The starting design is a nanobody modelled against a Fido domain-containing protein from Anaeromyxobacter. It rests on the target through both its framework and its binding loops, chiefly CDR3.

Target sequence: MRSRYLDIDDRTQDLAELLRDRPAIAQDFTRMYELSWIYHDSALEGVVYSGQEIEVALAGQMLAEAGSMAMFRDIRNAKAAVEVVRAEASAKKLKITLPLVKQLNAALHAGNEARANADFRKDIPLHRAYFHEIVQPAQIPAQLAAVLELCETADFKAAHPIQRASRLQHGFMHVYPYTEGSGRIARLLANLILLHEGYQPCVIHTIDRQRYYESLKLAEPALRELMMDSMENALTSAEKYCREAAAAHRKLAR

Starting nanobody: QVQLVESGGGVVQAGGSLRLSCAASGSTFSDYHMAWYRQAPGNVRRLVAAISSDGSTTNYEDSVRGRFTISRDNAENTVSLQMNSLKPEDTAIYYCNVDPFFLDLERALDSWGQGTQVTVSS

Here is the predicted structure of the unmutated complex.
Amino acid sequence: MRSRYLDIDDRTQDLAELLRDRPAIAQDFTRMYELSWIYHDSALEGVVYSGQEIEVALAGQMLAEAGSMAMFRDIRNAKAAVEVVRAEASAKKLKITLPLVKQLNAALHAGNEARANADFRKDIPLHRAYFHEIVQPAQIPAQLAAVLELCETADFKAAHPIQRASRLQHGFMHVYPYTEGSGRIARLLANLILLHEGYQPCVIHTIDRQRYYESLKLAEPALRELMMDSMENALTSAEKYCREAAAAHRKLAR
Amino acid sequence: QVQLVESGGGVVQAGGSLRLSCAASGSTFSDYHMAWYRQAPGNVRRLVAAISSDGSTTNYEDSVRGRFTISRDNAENTVSLQMNSLKPEDTAIYYCNVDPFFLDLERALDSWGQGTQVTVSS
Repeated sequence: MRSRYLDIDDRTQDLAELLRDRPAIAQDFTRMYELSWIYHDSALEGVVYSGQEIEVALAGQMLAEAGSMAMFRDIRNAKAAVEVVRAEASAKKLKITLPLVKQLNAALHAGNEARANADFRKDIPLHRAYFHEIVQPAQIPAQLAAVLELCETADFKAAHPIQRASRLQHGFMHVYPYTEGSGRIARLLANLILLHEGYQPCVIHTIDRQRYYESLKLAEPALRELMMDSMENALTSAEKYCREAAAAHRKLAR
Repeated sequence: QVQLVESGGGVVQAGGSLRLSCAASGSTFSDYHMAWYRQAPGNVRRLVAAISSDGSTTNYEDSVRGRFTISRDNAENTVSLQMNSLKPEDTAIYYCNVDPFFLDLERALDSWGQGTQVTVSS
């Protein structure tokens, strides 16, 4: 596994240098990556938006139809949660705290006061897509605290960032503190670690939705392998995108 | 860009079967993951099933797992959805589209077809 970490790290560094040297490409790349992040994260929850729907919602425009209101709110809330993650990732020292978890929940459910201010779940939701075990409601406060405290331990901080992100996501999904949105928060927290350490976000693709939920029934390394596969695939696409954009830019400049 | 035409919908009794087909125009069809989606009236569009570009990996929504089968034929530029044991809650307009690779999102997402209506009577 060491060679996969080194390969991802080397490719991540090479991509970062390319983007730093090409600001116009970097701007388009960052926008496109974020659209993909919002799209696939929603699709993991079973909801699929078009690119036009996402772009219109993020531009602040409103489609006229009544059914569009919930969609626009969901997309804008996802963007707001991503912005919370980006702001926290820019901090010199990373802190993953209960207030941050509550802040992410509130952002994801803005406009739905009951969910934005929700207490932790009081029952075991039925999860037909995946059978992973989650803690009993009475254990949520203690178990969530334990997952967050793990992030402060020396052993956790010494692990590779991908392993840290995977352990946090896997542990958070085992706790599953909210009836709605726990999966989105888990993935946002994992990407907080990755962004803080200079990686692009891990975007688990919709084709891997079944594998994702099956991995939650297993020990953490299964999720970690999926995350590495997802990050490698994203790097391959990013490298191609940037090469093609650079070639197109040179032709126009001539 | 890619043009997508869905067919095979219709009215069927609960417990029945339908096979949907999606024809794609374009020589690069085999480069894309493909998916079936559905939209019931007043609801958002939801993923039903997805298949990788080479056909080796599939993914299904929970409510259709074991009842629906997605498949593709890259030589014919088609993707199909075999729907068995149909239920009234499967009633929707079904669409096929690219399940976009990372960073291909803008090139793919505006290629929605007209869809094909599936109505399951109880």

Numbering runs sequentially along each chain and follows no antibody scheme. Binder framework residues Arg45 and Leu47 pair backbone to backbone with target Val48 and Gly46. Binder His33, Ser52, Thr57 and Asn59 gather around target Ile207. In CDR3, Phe102 and Leu103 lie against a largely nonpolar surface that includes target Phe29, Met32, Tyr33, Val203, Ala234 and Tyr241.

All structures and binding outcomes here are computational estimates, and none has been measured. Each trial makes replacements in the reference, the best design so far, which is initially the starting nanobody.

Problem 1. What does Ile51Pro/Leu103Met do to predicted binding?

Solution. The variant scores far below the reference and is dropped. Ile51 in CDR2 only grazes target Ile207, whereas Leu103 lies among target Phe29, Met32, Tyr33, Ala238 and Tyr241. The variant cannot be placed reliably. Proline may distort the CDR2 backbone, or flexible methionine may fit less snugly than leucine.

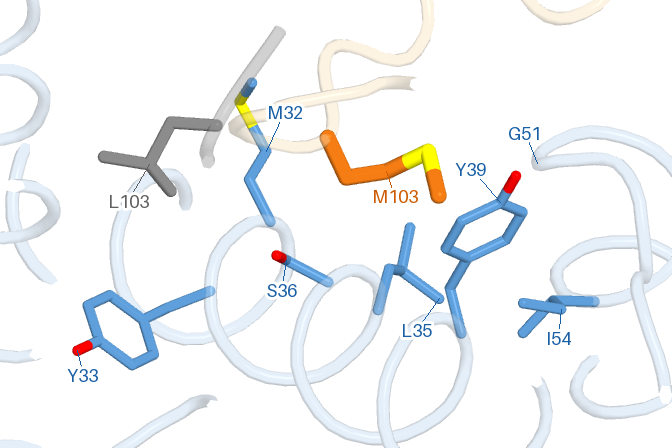
Leu103Met is shown near target Met32, Tyr33 and Tyr39, with the old side chain gray, the new one orange and target residues blue. Only one of the repeated predictions is pictured each time, with dashes for its possible hydrogen bonds; a bond that most other predictions lack is treated as absent in the text.

Problem 2. How does Phe102Pro/Asp110Glu, within CDR3, compare?

Solution. It scores about level with the reference, which stays. Phe102 touches target Tyr33, Ser36, Val203, Ala234 and Ser237, and proline keeps only Ala234. Asp110 skims target Gln52, while the longer glutamate approaches the like charge of target Glu55. Binder Asp99 gains contact with target His205, but the contacts do not explain why the losses cost so little.

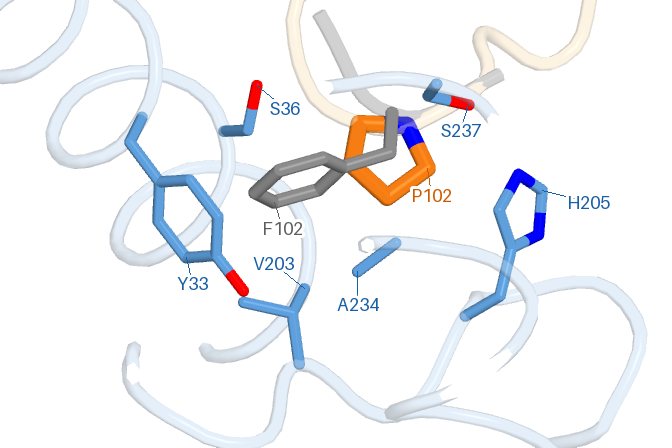
Phe102Pro is shown with target Tyr33, Val203 and Ala234.

Problem 3. What follows from Thr57Leu/Phe102Met?

Solution. This is a poorer predicted binder and is set aside. In CDR2, Thr57 rests against target Ile207, which leucine hardly reaches. Met102 holds none of phenylalanine's contacts steadily. Binder Leu103 also loses target Tyr241, and binder Leu105 loses target Leu35 and Tyr39. Although binder Asp99 gains target His205, CDR3 seems less well seated, and either replacement could be responsible.

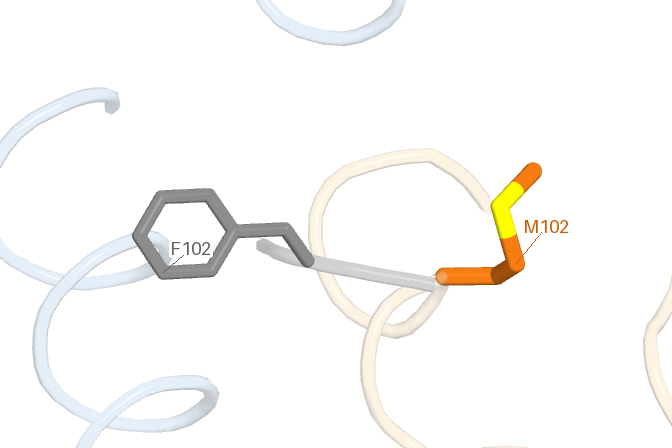
Phe102Met is shown with the old binder laid onto the new pose and no target residue close enough to draw.

Problem 4. Does Pro100Asn/Phe101Gly change the prediction?

Solution. The predicted effect is roughly neutral, so the reference stands. Pro100 in CDR3 leans on target Tyr39, and its backbone hydrogen-bonds to target His40 and His205. Asparagine merely brushes His205, and glycine loses Phe101's faint contact with it. Binder Arg65 also loses its bond to target Gln210. A new hydrogen bond from the binder's Phe102 backbone to target Ser36 may partly compensate.

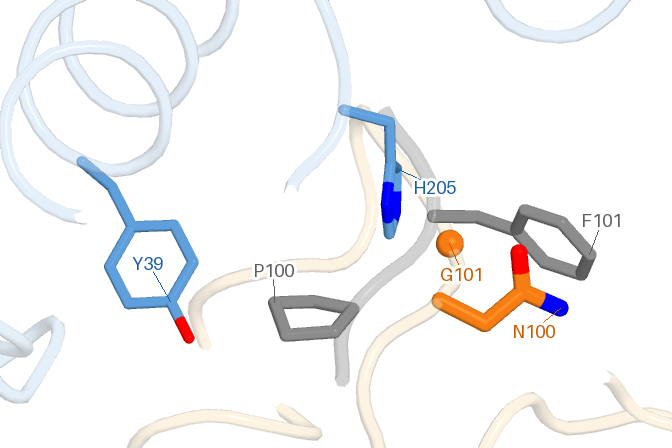
Pro100Asn/Phe101Gly is shown beside target Tyr39 and His205.

Problem 5. Where does Ser52Val/Phe102Val place the design?

Solution. It scores below the reference and is not kept. Ser52 in CDR2 originally touches target Ile207, and Phe102 covers the patch around target Tyr33 and Val203. No dependable arrangement emerges for the variant. Branched valine might crowd position 52 or fit poorly at 102, though lost bulk alone is a weak explanation, since proline is tolerated there in trial 2.

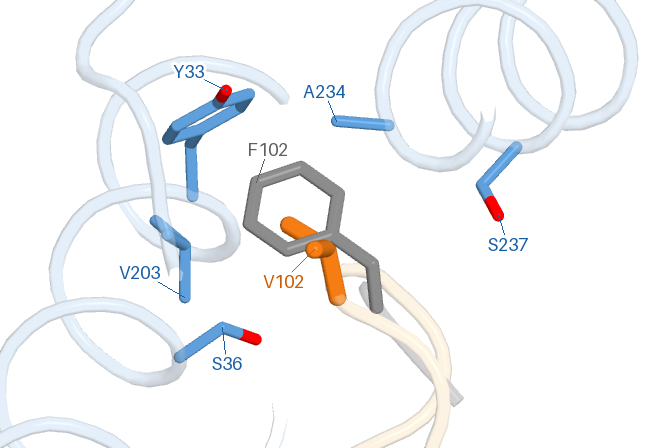
Phe102Val is shown with target Tyr33, Ser36 and Val203.

Problem 6. What is the effect of Ala50Tyr alone?

Solution. The predicted effect is strongly negative, and alanine stays. This CDR2 residue just reaches target Ile207, and with tyrosine the model finds no convincing placement. There is probably too little room for an aromatic ring.

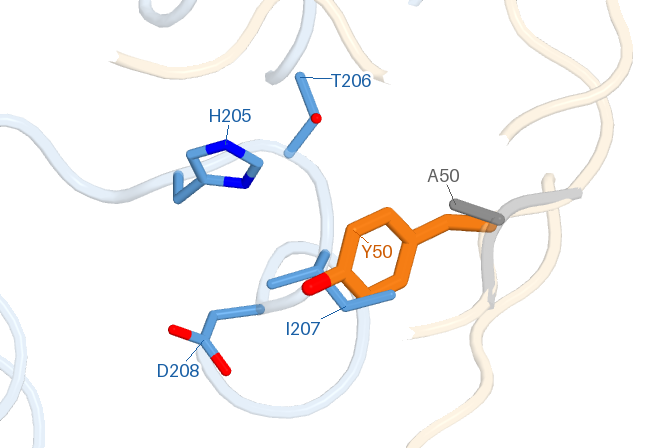
Ala50Tyr is laid onto the earlier design's pose, beside target His205, Thr206, Ile207 and Asp208.

Problem 7. What is the effect of Ala108Leu alone?

Solution. The variant is a far better predicted binder and becomes the reference. Neither side chain at this CDR3 position holds a steady target contact. Elsewhere, binder Arg45 and Arg46 gain hydrogen bonds to the backbones of target Val48 and Glu45. Binder Asn59 and Pro100 lose bonds to target Gln210 and His40 respectively, and binder Glu106 loses its salt bridge with target Arg31. Leucine may change how the loop settles, but its contacts do not explain the gain.

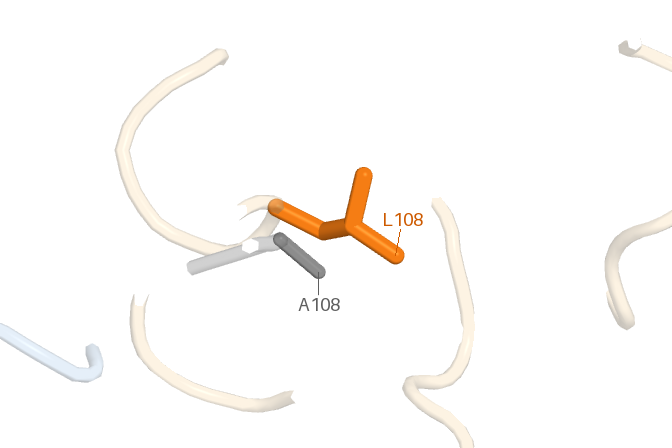
Ala108Leu is shown with no target residue near enough to draw.

Problem 8. With Leu108 in place, how does Asn59Gly fare?

Solution. It scores far below the reference and is discarded. Asn59 in CDR2 hydrogen-bonds to the backbone of target Thr206 and Ile207 and rests against Gln210. The variant has no trustworthy pose, plausibly because glycine removes those side-chain bonds and loosens the backbone.

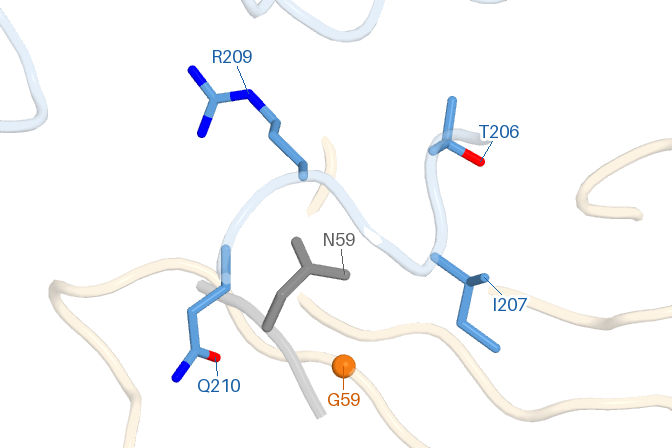
Asn59Gly is shown with target Thr206, Ile207 and Gln210.

Problem 9. What about Asn59Arg?

Solution. This is a much poorer predicted binder, again with no reliable placement, so asparagine remains. Arginine can donate hydrogen bonds, but it is probably too long to reproduce asparagine's bonds to the target backbone. Its charge may also be unwelcome near target Arg209.

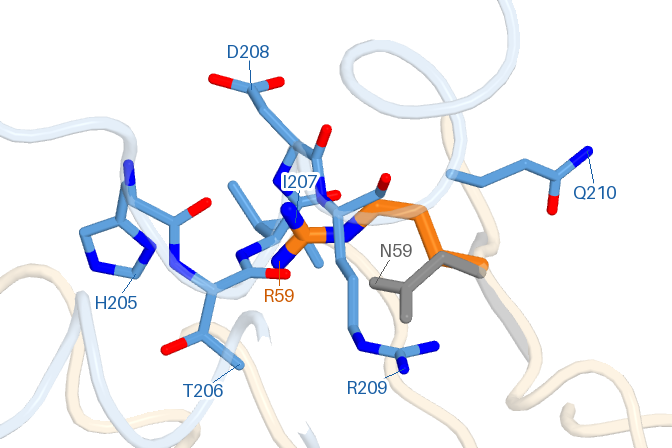
Asn59Arg is laid onto the earlier design's pose, near target Thr206, Ile207, Arg209 and Gln210.

Problem 10. How does Pro100Met/Leu105Trp, in CDR3, compare?

Solution. The predicted effect is large and negative, leaving the reference unchanged. Tryptophan keeps leucine's contacts with target Leu35 and Ser36 and adds Tyr39 and Gly51. Methionine loses proline's contact with target Tyr39, and its backbone bonds to target His40 instead of His205. Farther away, binder Arg46 and Leu47 lose their bonds to the backbone of target Glu45 and Gly46, and binder Ser52 leaves target Ile207. The larger side chains may gain local contact while displacing the framework.

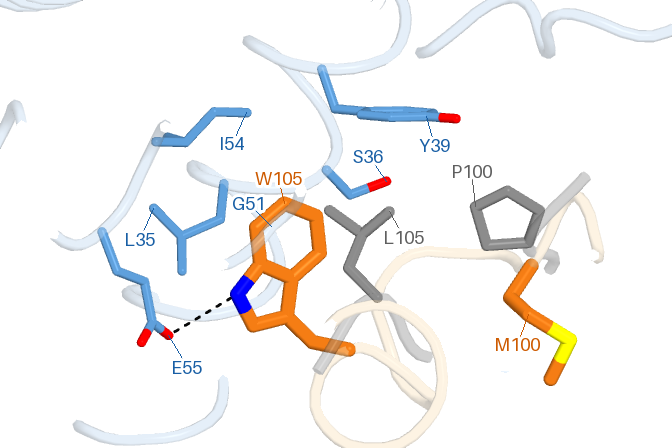
Pro100Met/Leu105Trp is shown with target Leu35, Ser36, Tyr39 and Gly51.

Problem 11. What does Asp99His/Phe102Thr do?

Solution. The pair scores far below the reference and is not retained. Beforehand, Asp99 touches target Thr206 and Phe102 covers its mostly nonpolar patch. Afterwards, the pose is too uncertain to read. Histidine may fit badly beside Thr206, or threonine's hydroxyl may be costly to bury.

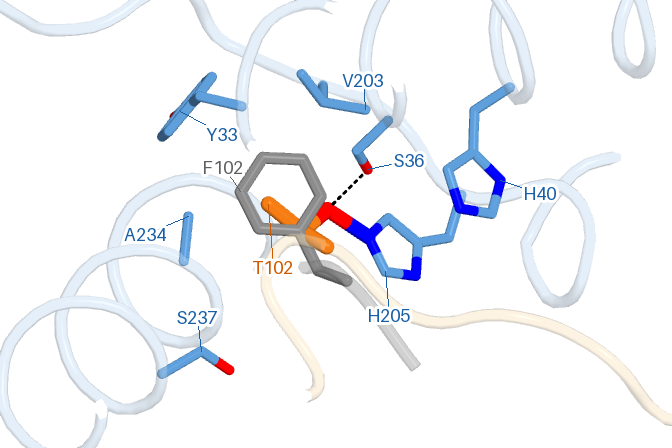
Phe102Thr is shown with target Tyr33, Val203 and Ala234.

Problem 12. What does Phe102Ile/Arg107Phe do?

Solution. It gives a better predicted binder, and both replacements join Leu108 in the reference. Isoleucine keeps all of phenylalanine's partners, adds target His205 and forms a backbone hydrogen bond to target Ser237. Position 107 in CDR3 has no lasting target contact before or after. Binder Pro100 regains its bond to target His40, while binder Arg46, Leu103 and Leu109 lose contacts with target Glu45, Ser237 and Gly51 respectively. Isoleucine's nonpolar shape appears to suit the patch, although Phe107 may contribute indirectly.

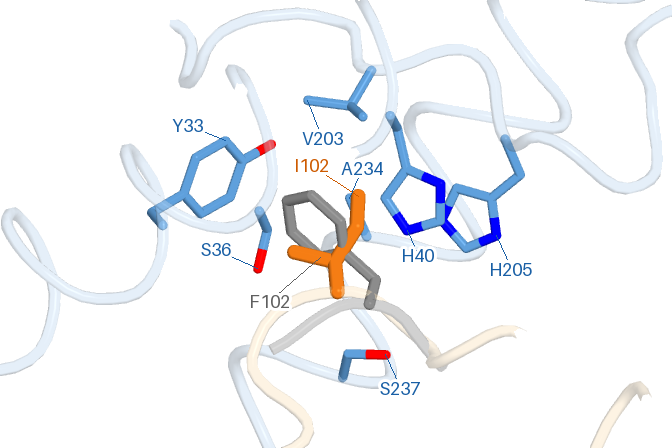
Phe102Ile is shown with target Tyr33, Val203, His205 and Ser237.

Problem 13. How does Asp99Ile/Leu105Arg fare?

Solution. The predicted effect is positive, and this becomes the reference. Ile99 gives up aspartate's hydrogen bonds to target Thr206 and Ile207 and nestles against His205 and Thr206. Leu105 touches target Met32 and Tyr241 beforehand. Arginine keeps Tyr241, bonds to its backbone and forms a salt bridge with target Glu244. Binder Asp62 and Arg65 gain bonds to target Tyr130, and binder Phe107 reaches target Tyr39, while binder Asn59 loses its bond to target Thr206. Both nonpolar packing and charge pairing may help, but their shares cannot be separated.

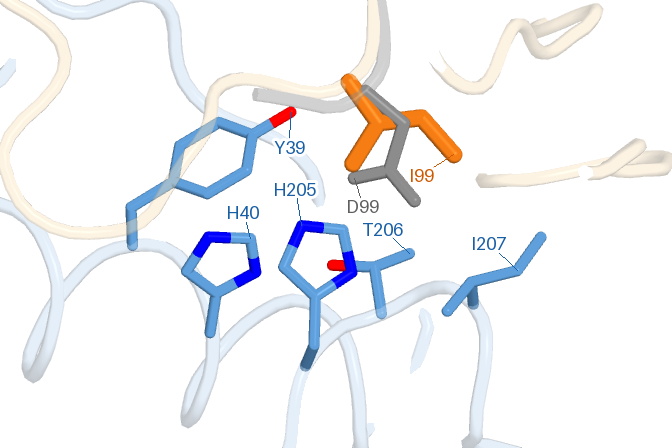
Asp99Ile is shown with target His205, Thr206 and Ile207.

Problem 14. What follows from Asn59Tyr/Arg105Tyr?

Solution. The variant scores far below the reference and is dropped. Tyr59 touches target Tyr130, Arg209 and Gln210 and hydrogen-bonds to Arg209, but lacks asparagine's bond to the target Ile207 backbone. Tyr105 loses arginine's hold on target Tyr241 and Glu244, and binder Asp62 loses its bond to target Tyr130. The new contacts apparently cannot make up for these polar links.

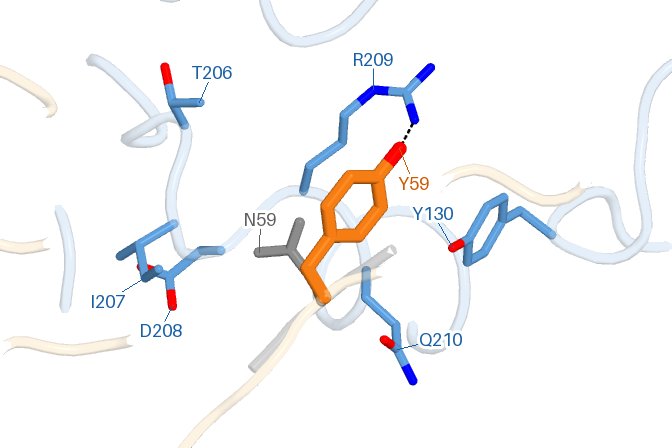
Asn59Tyr is shown with target Tyr130, Ile207, Arg209 and Gln210.

The best design overall comes from trial 13 and carries Asp99Ile/Phe102Ile/Leu105Arg/Arg107Phe/Ala108Leu, all in CDR3. It is a far better predicted binder than the start, with a confidently modelled interface.

Final nanobody: QVQLVESGGGVVQAGGSLRLSCAASGSTFSDYHMAWYRQAPGNVRRLVAAISSDGSTTNYEDSVRGRFTISRDNAENTVSLQMNSLKPEDTAIYYCNVIPFILDREFLLDSWGQGTQVTVSS

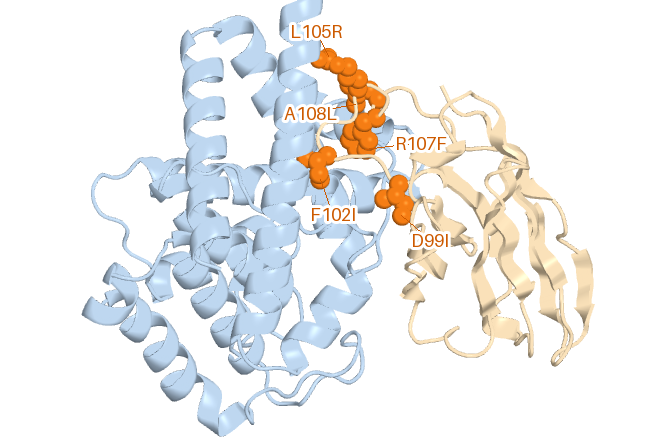
The final complex is shown with the target pale blue, the binder pale orange and the side chains that differ from the start as orange spheres.

For this target, the predictions favor a largely nonpolar CDR3. Binder Ile99 lies on target His205 and Thr206, Ile102 on target Val203 and Ala234, and Leu103 among target Phe29, Met32 and Tyr33. In the final model, binder Phe107 meets target Tyr39, and Leu108 reaches target Met32 and Leu35. Binder Arg105 supplies a long, positive side chain opposite target Glu244. Of the retained replacements, only Ala108Leu shows its predicted benefit in isolation.

The predictions also favor preserving the backbone pairing of binder Arg45 and Leu47 with the target loop, a small residue at binder position 50, and asparagine at 59 to bond with the target backbone. They argue against tyrosine at 50 and glycine or arginine at 59. Less certainly, because these come in pairs, they disfavor proline at 51, tyrosine at 59, methionine, valine or threonine at 102, and large aromatic rings at 105.